Biochemist: A helical phenylalanine, with acidic and basic side chains nearby, stands out in this site on a Klebsiella pneumoniae phage tail assembly protein. The target sequence is: MTESKTIPGNTAEIKLDFPFTTLGGVEISTVTMRSPTVRDRLINLKSNKPESDATLDLIANLCGLEASDLMNMEVSDYFLLEKQFNVFLLPLAKRAKVK

The starting antibody Fv, numbered sequentially along each chain, is: VH: QVQLKQSGPGLVQPSQSLSITCTVSGFLLDLYNVHWVRQSPGKGLEWLGVIEFDGDTEYNTPFTSRLSINKDNSKSQVFFKMNSLQSNDTAIYYCARPYLVNPGVLLYWGQGTLVTVSA VL: DILLTQSPVILSVSPGERVSFSCRASQSVFGELHWYQQRTNGSPRLLIKYESVLMSGIPSRFSGSGSGTDFTLSINSVESEDIADYYCQQSFSYPLTFGAGTKLELK

A model of the two together, with the target as the first chain:
């Protein structure tokens, strides 16, 4: 387990409308997402996977989940995760204004 | 399955306005930016501007006074409007969707809209 | 604005030959240099991102390389389906800019 005390951005909690169970049997009703680093962006951008697969890997990693866990989510909840990722790319001053 | 479909070709009189609708499917406008690029024999491919997922816009400097990009997320439509067209505005106009992670890498393109400004 | 200069304007080659397309930037773009293919009557198609990363579904005969300001797209054995215009594009700063293109044609 990595014990990092410094995060280059914020973390956010996303409450799901449709809780799901991971392949490891963990029930998830709230997802915690960390802010992406430059490394996270570069790994995604330099991937030669189809865009959807690379995006799924990125979102899963930021949430501390596996891509296969996310495959069982209701898609509307998954889009909440992608939206939060977009918010993390904004300058801090703009984040509070995004609906 | 990602598609950007543009309204059809247009003949525009000098000094009039151009309007193009880009209707998208396979992604949400709440999540992705949409760029506009035109292609003409004289200037080649030329970036015009972008509407961001949050509704903010950026325009290329020569167009700031006459270009307006808006969208309706619920209709999956982006609206491109350019005023005061002249003959050198004759071009094929494209909407394009970038990567989520890098808004400058244009992955999916519309089919293009040929716009002819009469002499 | 960052100027991208492509050379040559036209490449005429026989099938099976190796061909290289040159793109030079007026300043460093820090690896944010991308290549597009455009066939007659088609929209641009992203081939290579970040100098050298081949897009999914693009044949392995295509490759990209570069450093700082000098960038190269290569096809190691040209096929008839490769006939198109090829453009470089930088995403380092707004405005996004494109090269003027290189036309690939068969002899």
């Amino acid at each position: 387990m990595t014990e990092s005390k410094t995060i280059p951005g914020n973390t956010a909690e996303i409450k799901l409308d449709f809780p799901f169970t991971t392949l490891g049997g963990v029930e998830i009703s709230t997802v915690t997402m960390r802010s992406p680093t430059v490394r996270d962006r570069l790994i995604n951008l330099k991937s030669n996977k189809p865009e959807s697969d690379a995006t799924l890997d990125l979102i899963a990693n930021l949430c501390g989940l596996e891509a296969s866990d996310l495959m069982n989510m209701e898609v509307s909840d998954y889009f909440l995760l992608e939206k939060q990722f977009n918010v993390f790319l904004l300058p801090l001053a703009k984040r509070a204004k995004v609906k | 399955q990602v598609q950007l479909k543009q309204s059809g070709p247009g003949l525009v009189q000098p000094s009039q306005s151009l309007s193009i609708t880009c209707t998208v499917s396979g992604f949400l406008l709440d999540l992705y930016n949409v760029h506009w690029v035109r292609q003409s024999p004289g200037k080649g491919l030329e970036w015009l501007g972008v509407i961001e997922f949050d509704g903010d816009t950026e325009y290329n400097t020569p167009f700031t006074s006459r270009l307006s990009i808006n969208k309706d997320n619920s209709k999956s439509q982006v609206f491109f409007k350019m005023n005061s067209l002249q003959s050198n505005d004759t071009a094929i106009y494209y909407c394009a969707r970038p990567y989520l992670v890098n808004p400058g890498v244009l992955l999916y393109w519309g089919q293009g809209t040929l716009v002819t400004v009469s002499a | 604005d960052i100027l991208l200069t492509q050379s040559p304007v036209i490449l005429s080659v026989s099938p099976g030959e190796r061909v290289s397309f040159s793109c030079r930037a007026s300043q460093s773009v820090f690896g944010e240099l991308h290549w597009y293919q455009q066939r007659t009557n088609g929209s641009p198609r992203l081939l290579i991102k970040y100098e050298s990363v081949l897009m999914s579904g693009i044949p392995s005969r295509f490759s990209g390389s570069g450093s700082g300001t000098d960038f190269t797209l290569s096809i190691n054995s040209v096929e008839s389906e490769d006939i198109a215009d090829y453009y470089c594009q930088q995403s380092f700063s707004y405005p996004l800019t494109f090269g003027a293109g290189t036309k690939l044609e068969l002899k």

How do they meet?

Structural biologist: That residue is target F85, and heavy-chain CDR-H3 rests against it. CDR-H1 covers target F79, CDR-H2 reaches target K94, and light-chain CDR-L2 lies by target L45. However believable they seem, these structures and binding effects are predictions, not measurements.

Biochemist: What happens with heavy-chain F53→S and L100→N?

Structural biologist: Computed binding goes down. In CDR-H2, serine gives up the ring's contacts with target N86 and L90. In CDR-H3, asparagine trades packing against target F85 for a hydrogen bond to N86. Lost nonpolar contact is the likely cost, though the two mutations cannot be separated. The starting design remains the current lead.

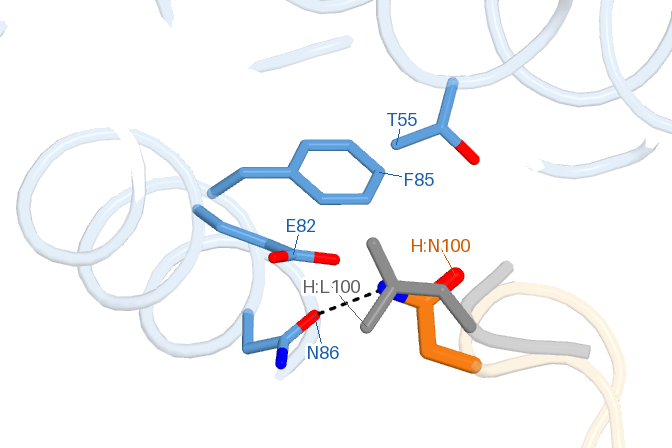
Heavy-chain L100→N, with the old side chain gray, the new one orange, and target T55, E82, F85 and N86 blue. Throughout, dashed lines are the polar contacts of just the one model drawn; the text goes by what most predictions agree on, which may be fewer bonds.

Biochemist: And heavy-chain L100→F?

Structural biologist: That brings a predicted gain and becomes the current lead. Where leucine meets only target F85, phenylalanine also reaches T55, E82 and N86, and its backbone hydrogen-bonds to target E51. The broader ring seems to fill the space between the helices more fully.

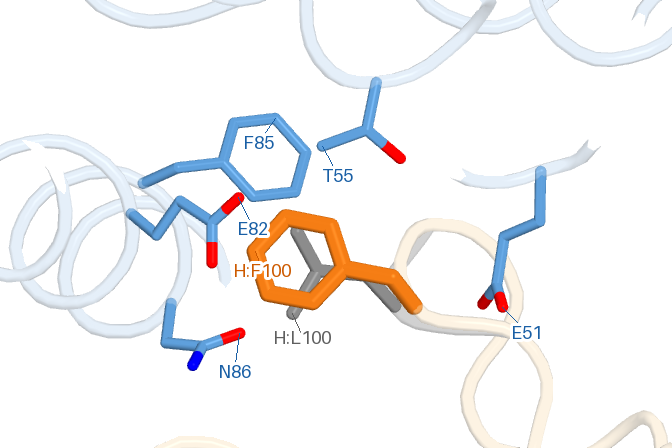
Heavy-chain L100→F among target E51, T55, E82, F85 and N86.

Biochemist: What about heavy-chain L28→W with light-chain Y50→V?

Structural biologist: Predicted binding holds steady, so neither is kept. Tryptophan in CDR-H1 meets target F79 as leucine does, and valine in CDR-L2 takes over tyrosine's contact with target L45. The sizes change, but the partners stay the same.

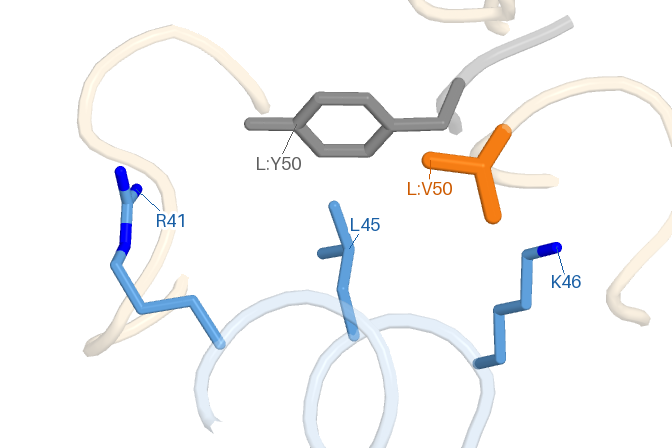
Light-chain Y50→V beside target R41, L45 and K46.

Biochemist: How do heavy-chain Y32→F and F53→N fare?

Structural biologist: They give a predicted loss. Either ring at position 32 in CDR-H1 only grazes target E51. Asparagine at 53 leaves target L90 and V98 and scarcely reaches N86, while heavy-chain E52 loses its salt bridge to target K94. The contacts point toward position 53, without isolating it.

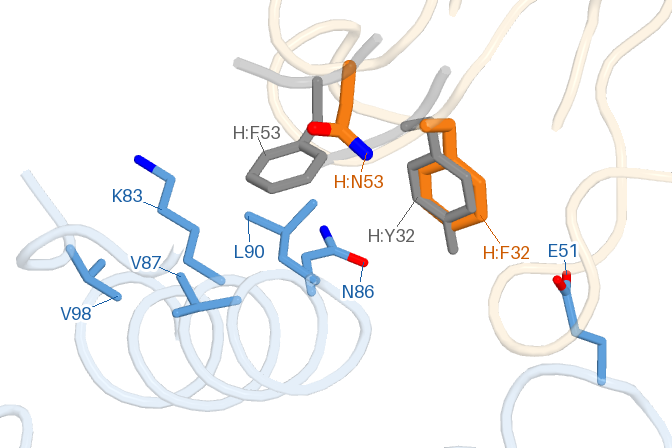
Heavy-chain F53→N and Y32→F with target E51, N86, L90 and V98.

Biochemist: What does light-chain K49→R do?

Structural biologist: It leaves computed binding about level and is set aside. This framework lysine just brushes target L45 in the current lead, whereas arginine hydrogen-bonds to the backbone of target L45 and S47. Those bonds may merely replace bonds to water.

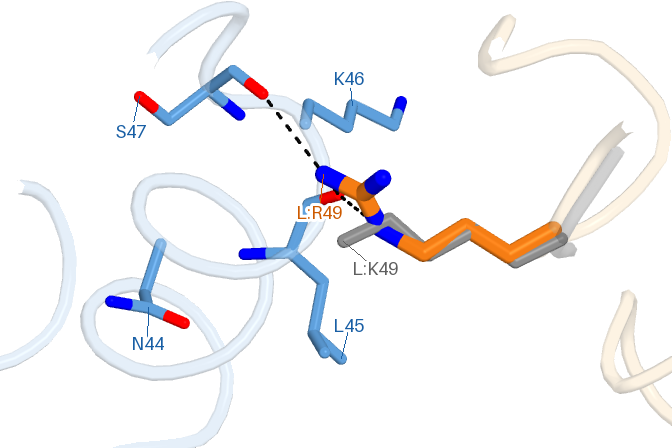
Light-chain K49→R near target N44, L45, K46 and S47.

Biochemist: And heavy-chain L31→I with Y99→I?

Structural biologist: There is no clear predicted change, and the current lead stands. Isoleucine at 31 in CDR-H1 loses target K83 but keeps F79, E82 and the backbone hydrogen bond to N86. At 99 in CDR-H3, tyrosine's packing against target E51 fades to a light touch, apparently tolerated in this pairing.

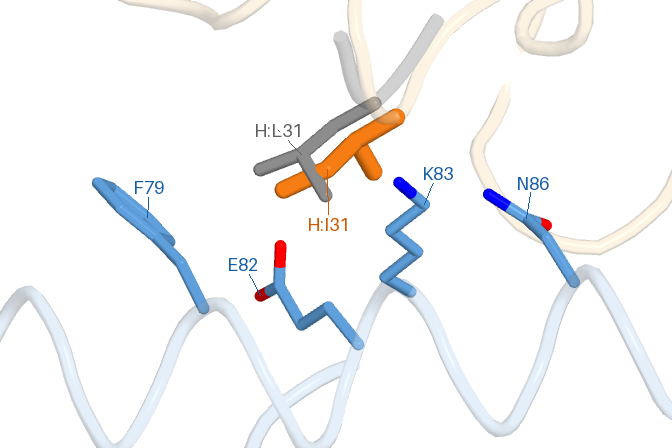
Heavy-chain L31→I beside target F79, E82, K83 and N86.

Biochemist: What comes of heavy-chain F53→W with light-chain V53→T?

Structural biologist: Computed binding goes up, and both enter the current lead. Tryptophan retains target N86, L90 and V98 and adds K83 and V87, plausibly because its larger ring covers more of this partly nonpolar patch. Threonine in CDR-L2 settles against target K46 and N48, where valine makes only glancing contacts. Either mutation, or both, could be responsible.

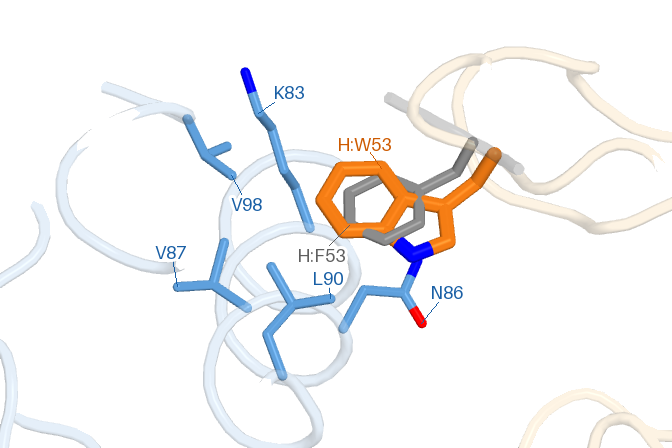
Heavy-chain F53→W with target K83, N86, V87, L90 and V98.

Biochemist: How about heavy-chain D56→Y and Y99→N?

Structural biologist: The prediction hardly moves, and neither carries forward. Position 56 in CDR-H2 loses its salt bridge to target K94, and tyrosine finds no lasting partner. Asparagine at 99 still lies against target E51. Perhaps heavy-chain E52 and D54 suffice to pair with that lysine.

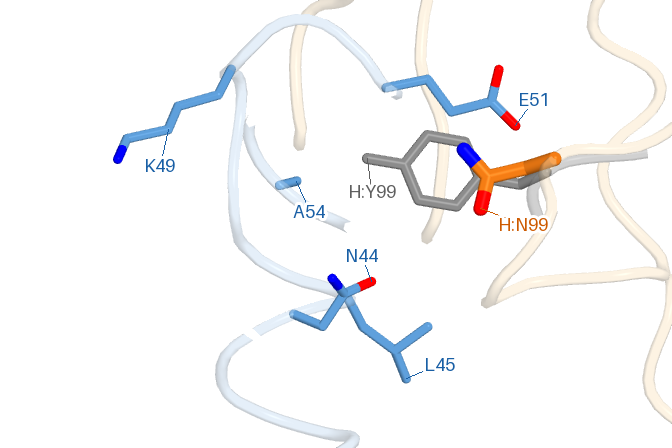
Heavy-chain Y99→N near target N44, L45, K49, E51 and A54.

Biochemist: And heavy-chain L31→T with Y32→E?

Structural biologist: The result is a predicted loss. Threonine keeps target K83 and the backbone bond to N86 but lets go of F79 and E82. Glutamate replaces a lightly engaged tyrosine with negative charge close to target E51 and E82. Lost packing and repulsion could both contribute.

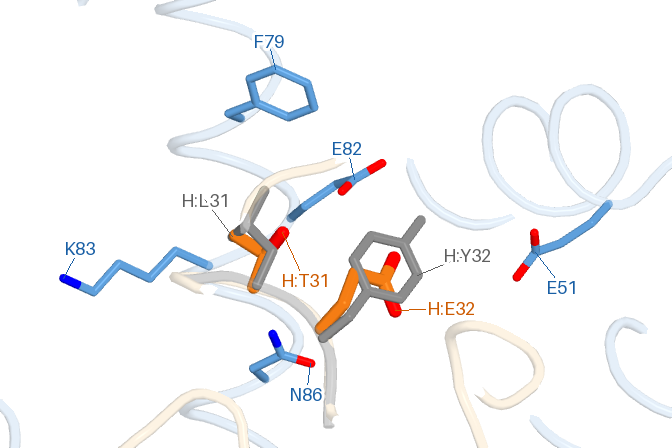
Heavy-chain L31→T and Y32→E with target E51, F79, E82, K83 and N86.

Biochemist: What about heavy-chain L31→I alone?

Structural biologist: Computed binding is essentially unchanged, so leucine stays. Isoleucine again drops target K83 while holding F79, E82 and N86, suggesting that this lysine contact is dispensable.

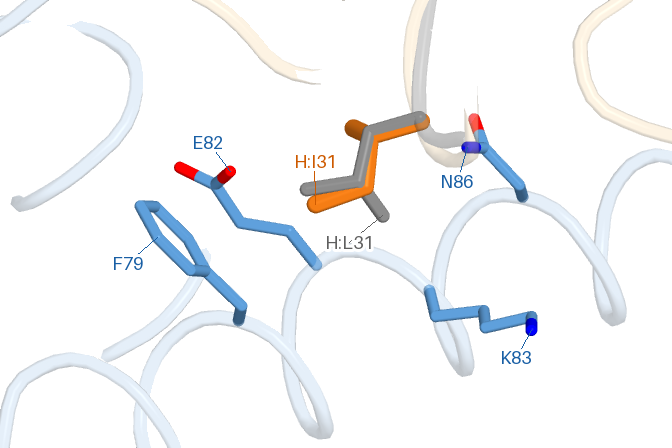
Heavy-chain L31→I among target F79, E82, K83 and N86.

Biochemist: How does light-chain S52→D fare?

Structural biologist: It is neutral in the prediction and is not kept. Serine in CDR-L2 has no stable partner, while aspartate forms a salt bridge with target K46. The cost of stripping water from both charges may cancel their attraction.

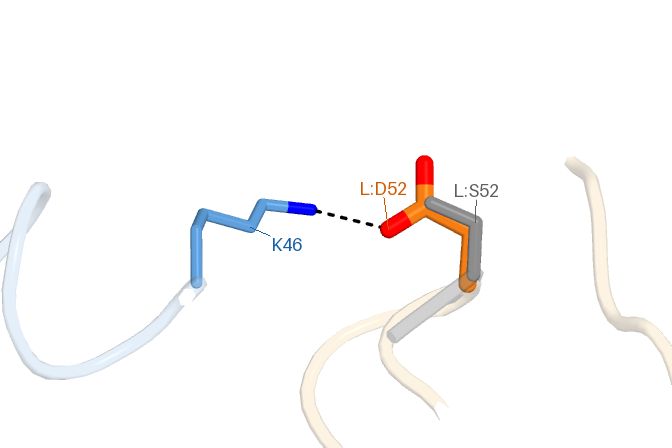
Light-chain S52→D beside target K46.

Biochemist: And heavy-chain Y99→I by itself?

Structural biologist: Predicted binding stays much the same, and tyrosine remains. Isoleucine only skims target L45 and E51, so the ring's firmer contact with E51 appears to matter little in this design.

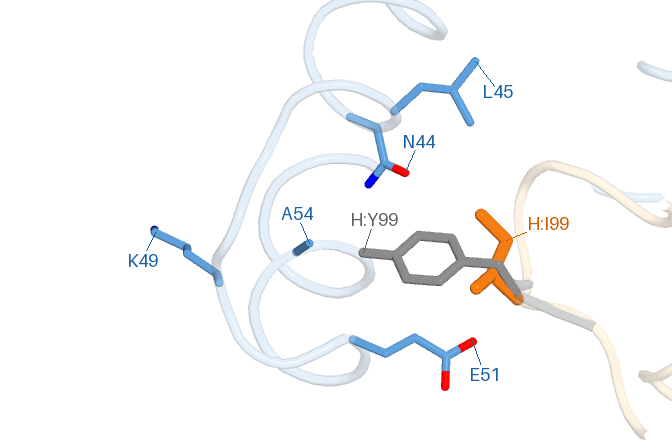
Heavy-chain Y99→I near target N44, L45, K49, E51 and A54.

Biochemist: What happens with heavy-chain L31→I and V101→G?

Structural biologist: A predicted gain makes this the current lead. Isoleucine behaves as before, and since it is neutral alone, glycine or the combination probably accounts for the gain. Glycine in CDR-H3 keeps the backbone hydrogen bond to target R41 but sheds valine's packing against R41, N44, L45, L58 and F85. Meanwhile, heavy-chain F100 loses target N86 and gains packing against E51, L58 and I59. Removing the neighboring side chain may let the ring seat more deeply.

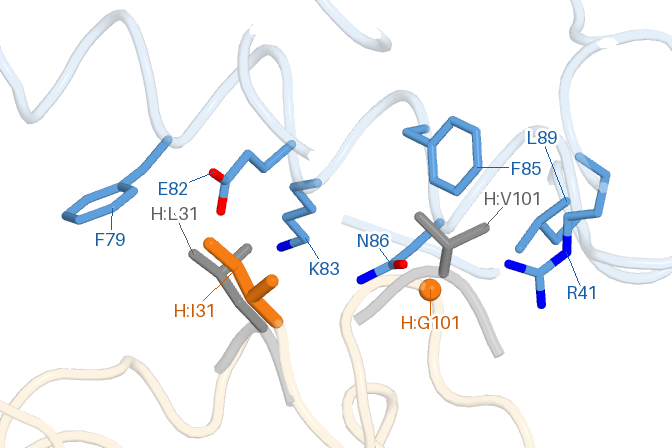
Heavy-chain V101→G and L31→I with target R41, F79, E82, F85 and N86.

Biochemist: What about heavy-chain Y32→Q and Y99→S?

Structural biologist: With that pair, computed binding goes down. Glutamine grazes target E51 just as tyrosine does. Serine gives up the packing that heavy-chain Y99 now makes against target L45 and E51, and heavy-chain F100 loses its new packing against target E51, L58 and I59. Bulk at 99 may brace the loop, though position 32 could also matter.

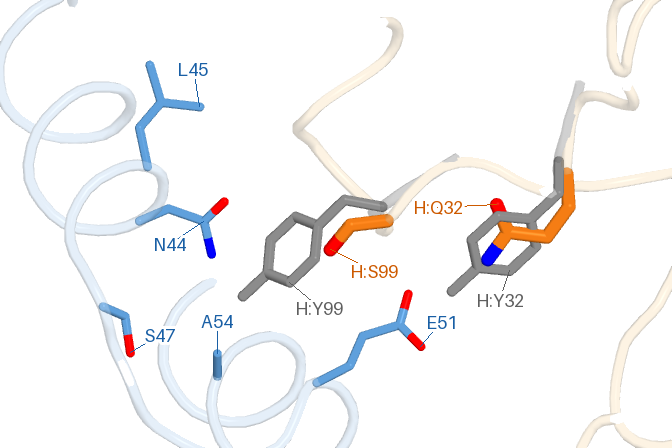
Heavy-chain Y99→S and Y32→Q with target N44, L45, S47, E51 and A54.

Biochemist: And heavy-chain Y108→T?

Structural biologist: It makes no appreciable predicted difference and is left out. This CDR-H3 tyrosine hardly reaches target E51, and threonine has no consistent contact, so there seems little to lose.

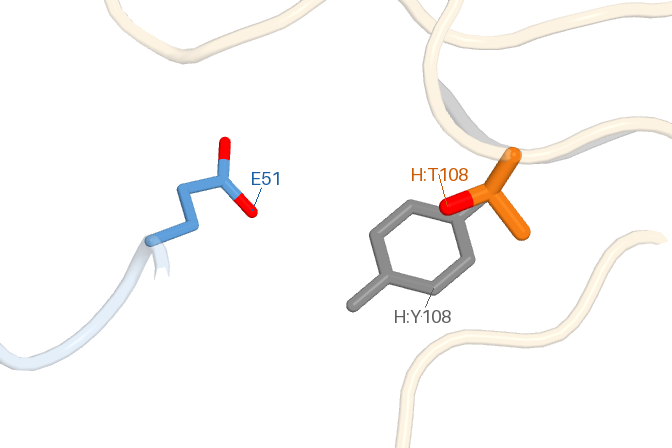
Heavy-chain Y108→T near target E51.

Biochemist: Which design comes out best overall?

Structural biologist: The one carrying heavy-chain L31→I, F53→W, L100→F and V101→G with light-chain V53→T. It shows a large predicted gain over the start, and its interface is modelled with confidence. Its sequence is: VH: QVQLKQSGPGLVQPSQSLSITCTVSGFLLDIYNVHWVRQSPGKGLEWLGVIEWDGDTEYNTPFTSRLSINKDNSKSQVFFKMNSLQSNDTAIYYCARPYFGNPGVLLYWGQGTLVTVSA VL: DILLTQSPVILSVSPGERVSFSCRASQSVFGELHWYQQRTNGSPRLLIKYESTLMSGIPSRFSGSGSGTDFTLSINSVESEDIADYYCQQSFSYPLTFGAGTKLELK

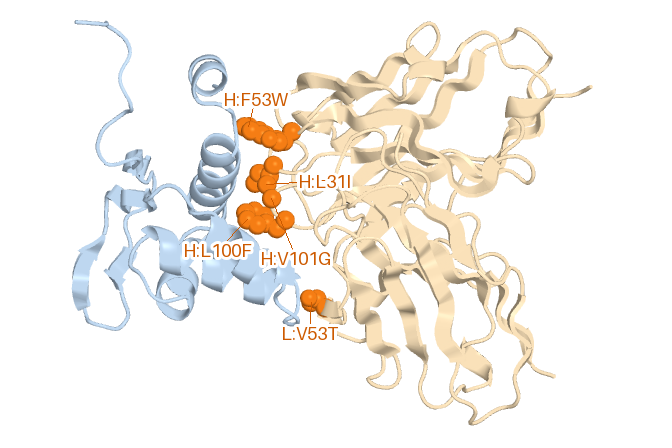
The whole final complex, with the target pale blue, the binder pale orange, and side chains that differ from the start as orange spheres.

Biochemist: So what does this target want from a binder?

Structural biologist: The predictions favor two aromatic anchors on the heavy chain. The clearest is phenylalanine at 100, against target T55, L58, I59 and F85, with glycine beside it at 101. The other is tryptophan at 53, over target V87, L90 and V98, though its gain comes jointly with light-chain T53.

Around them, the favored design has nonpolar heavy-chain residues at 28 and 31 on target F79, acidic CDR-H2 residues around target K94, and heavy-chain R97 paired with target E51. Extra polar bonds from light-chain 49 or 52 bring no clear predicted benefit.

On the heavy chain, the predictions argue against small polar residues at 53 and 100, and against threonine at 31 with an acid at 32. Position 99 tolerates isoleucine or asparagine while 101 is valine, but serine there with glutamine at 32 is disfavored in the glycine design. Each of these warnings rests on paired mutations, so it applies most firmly to the pair.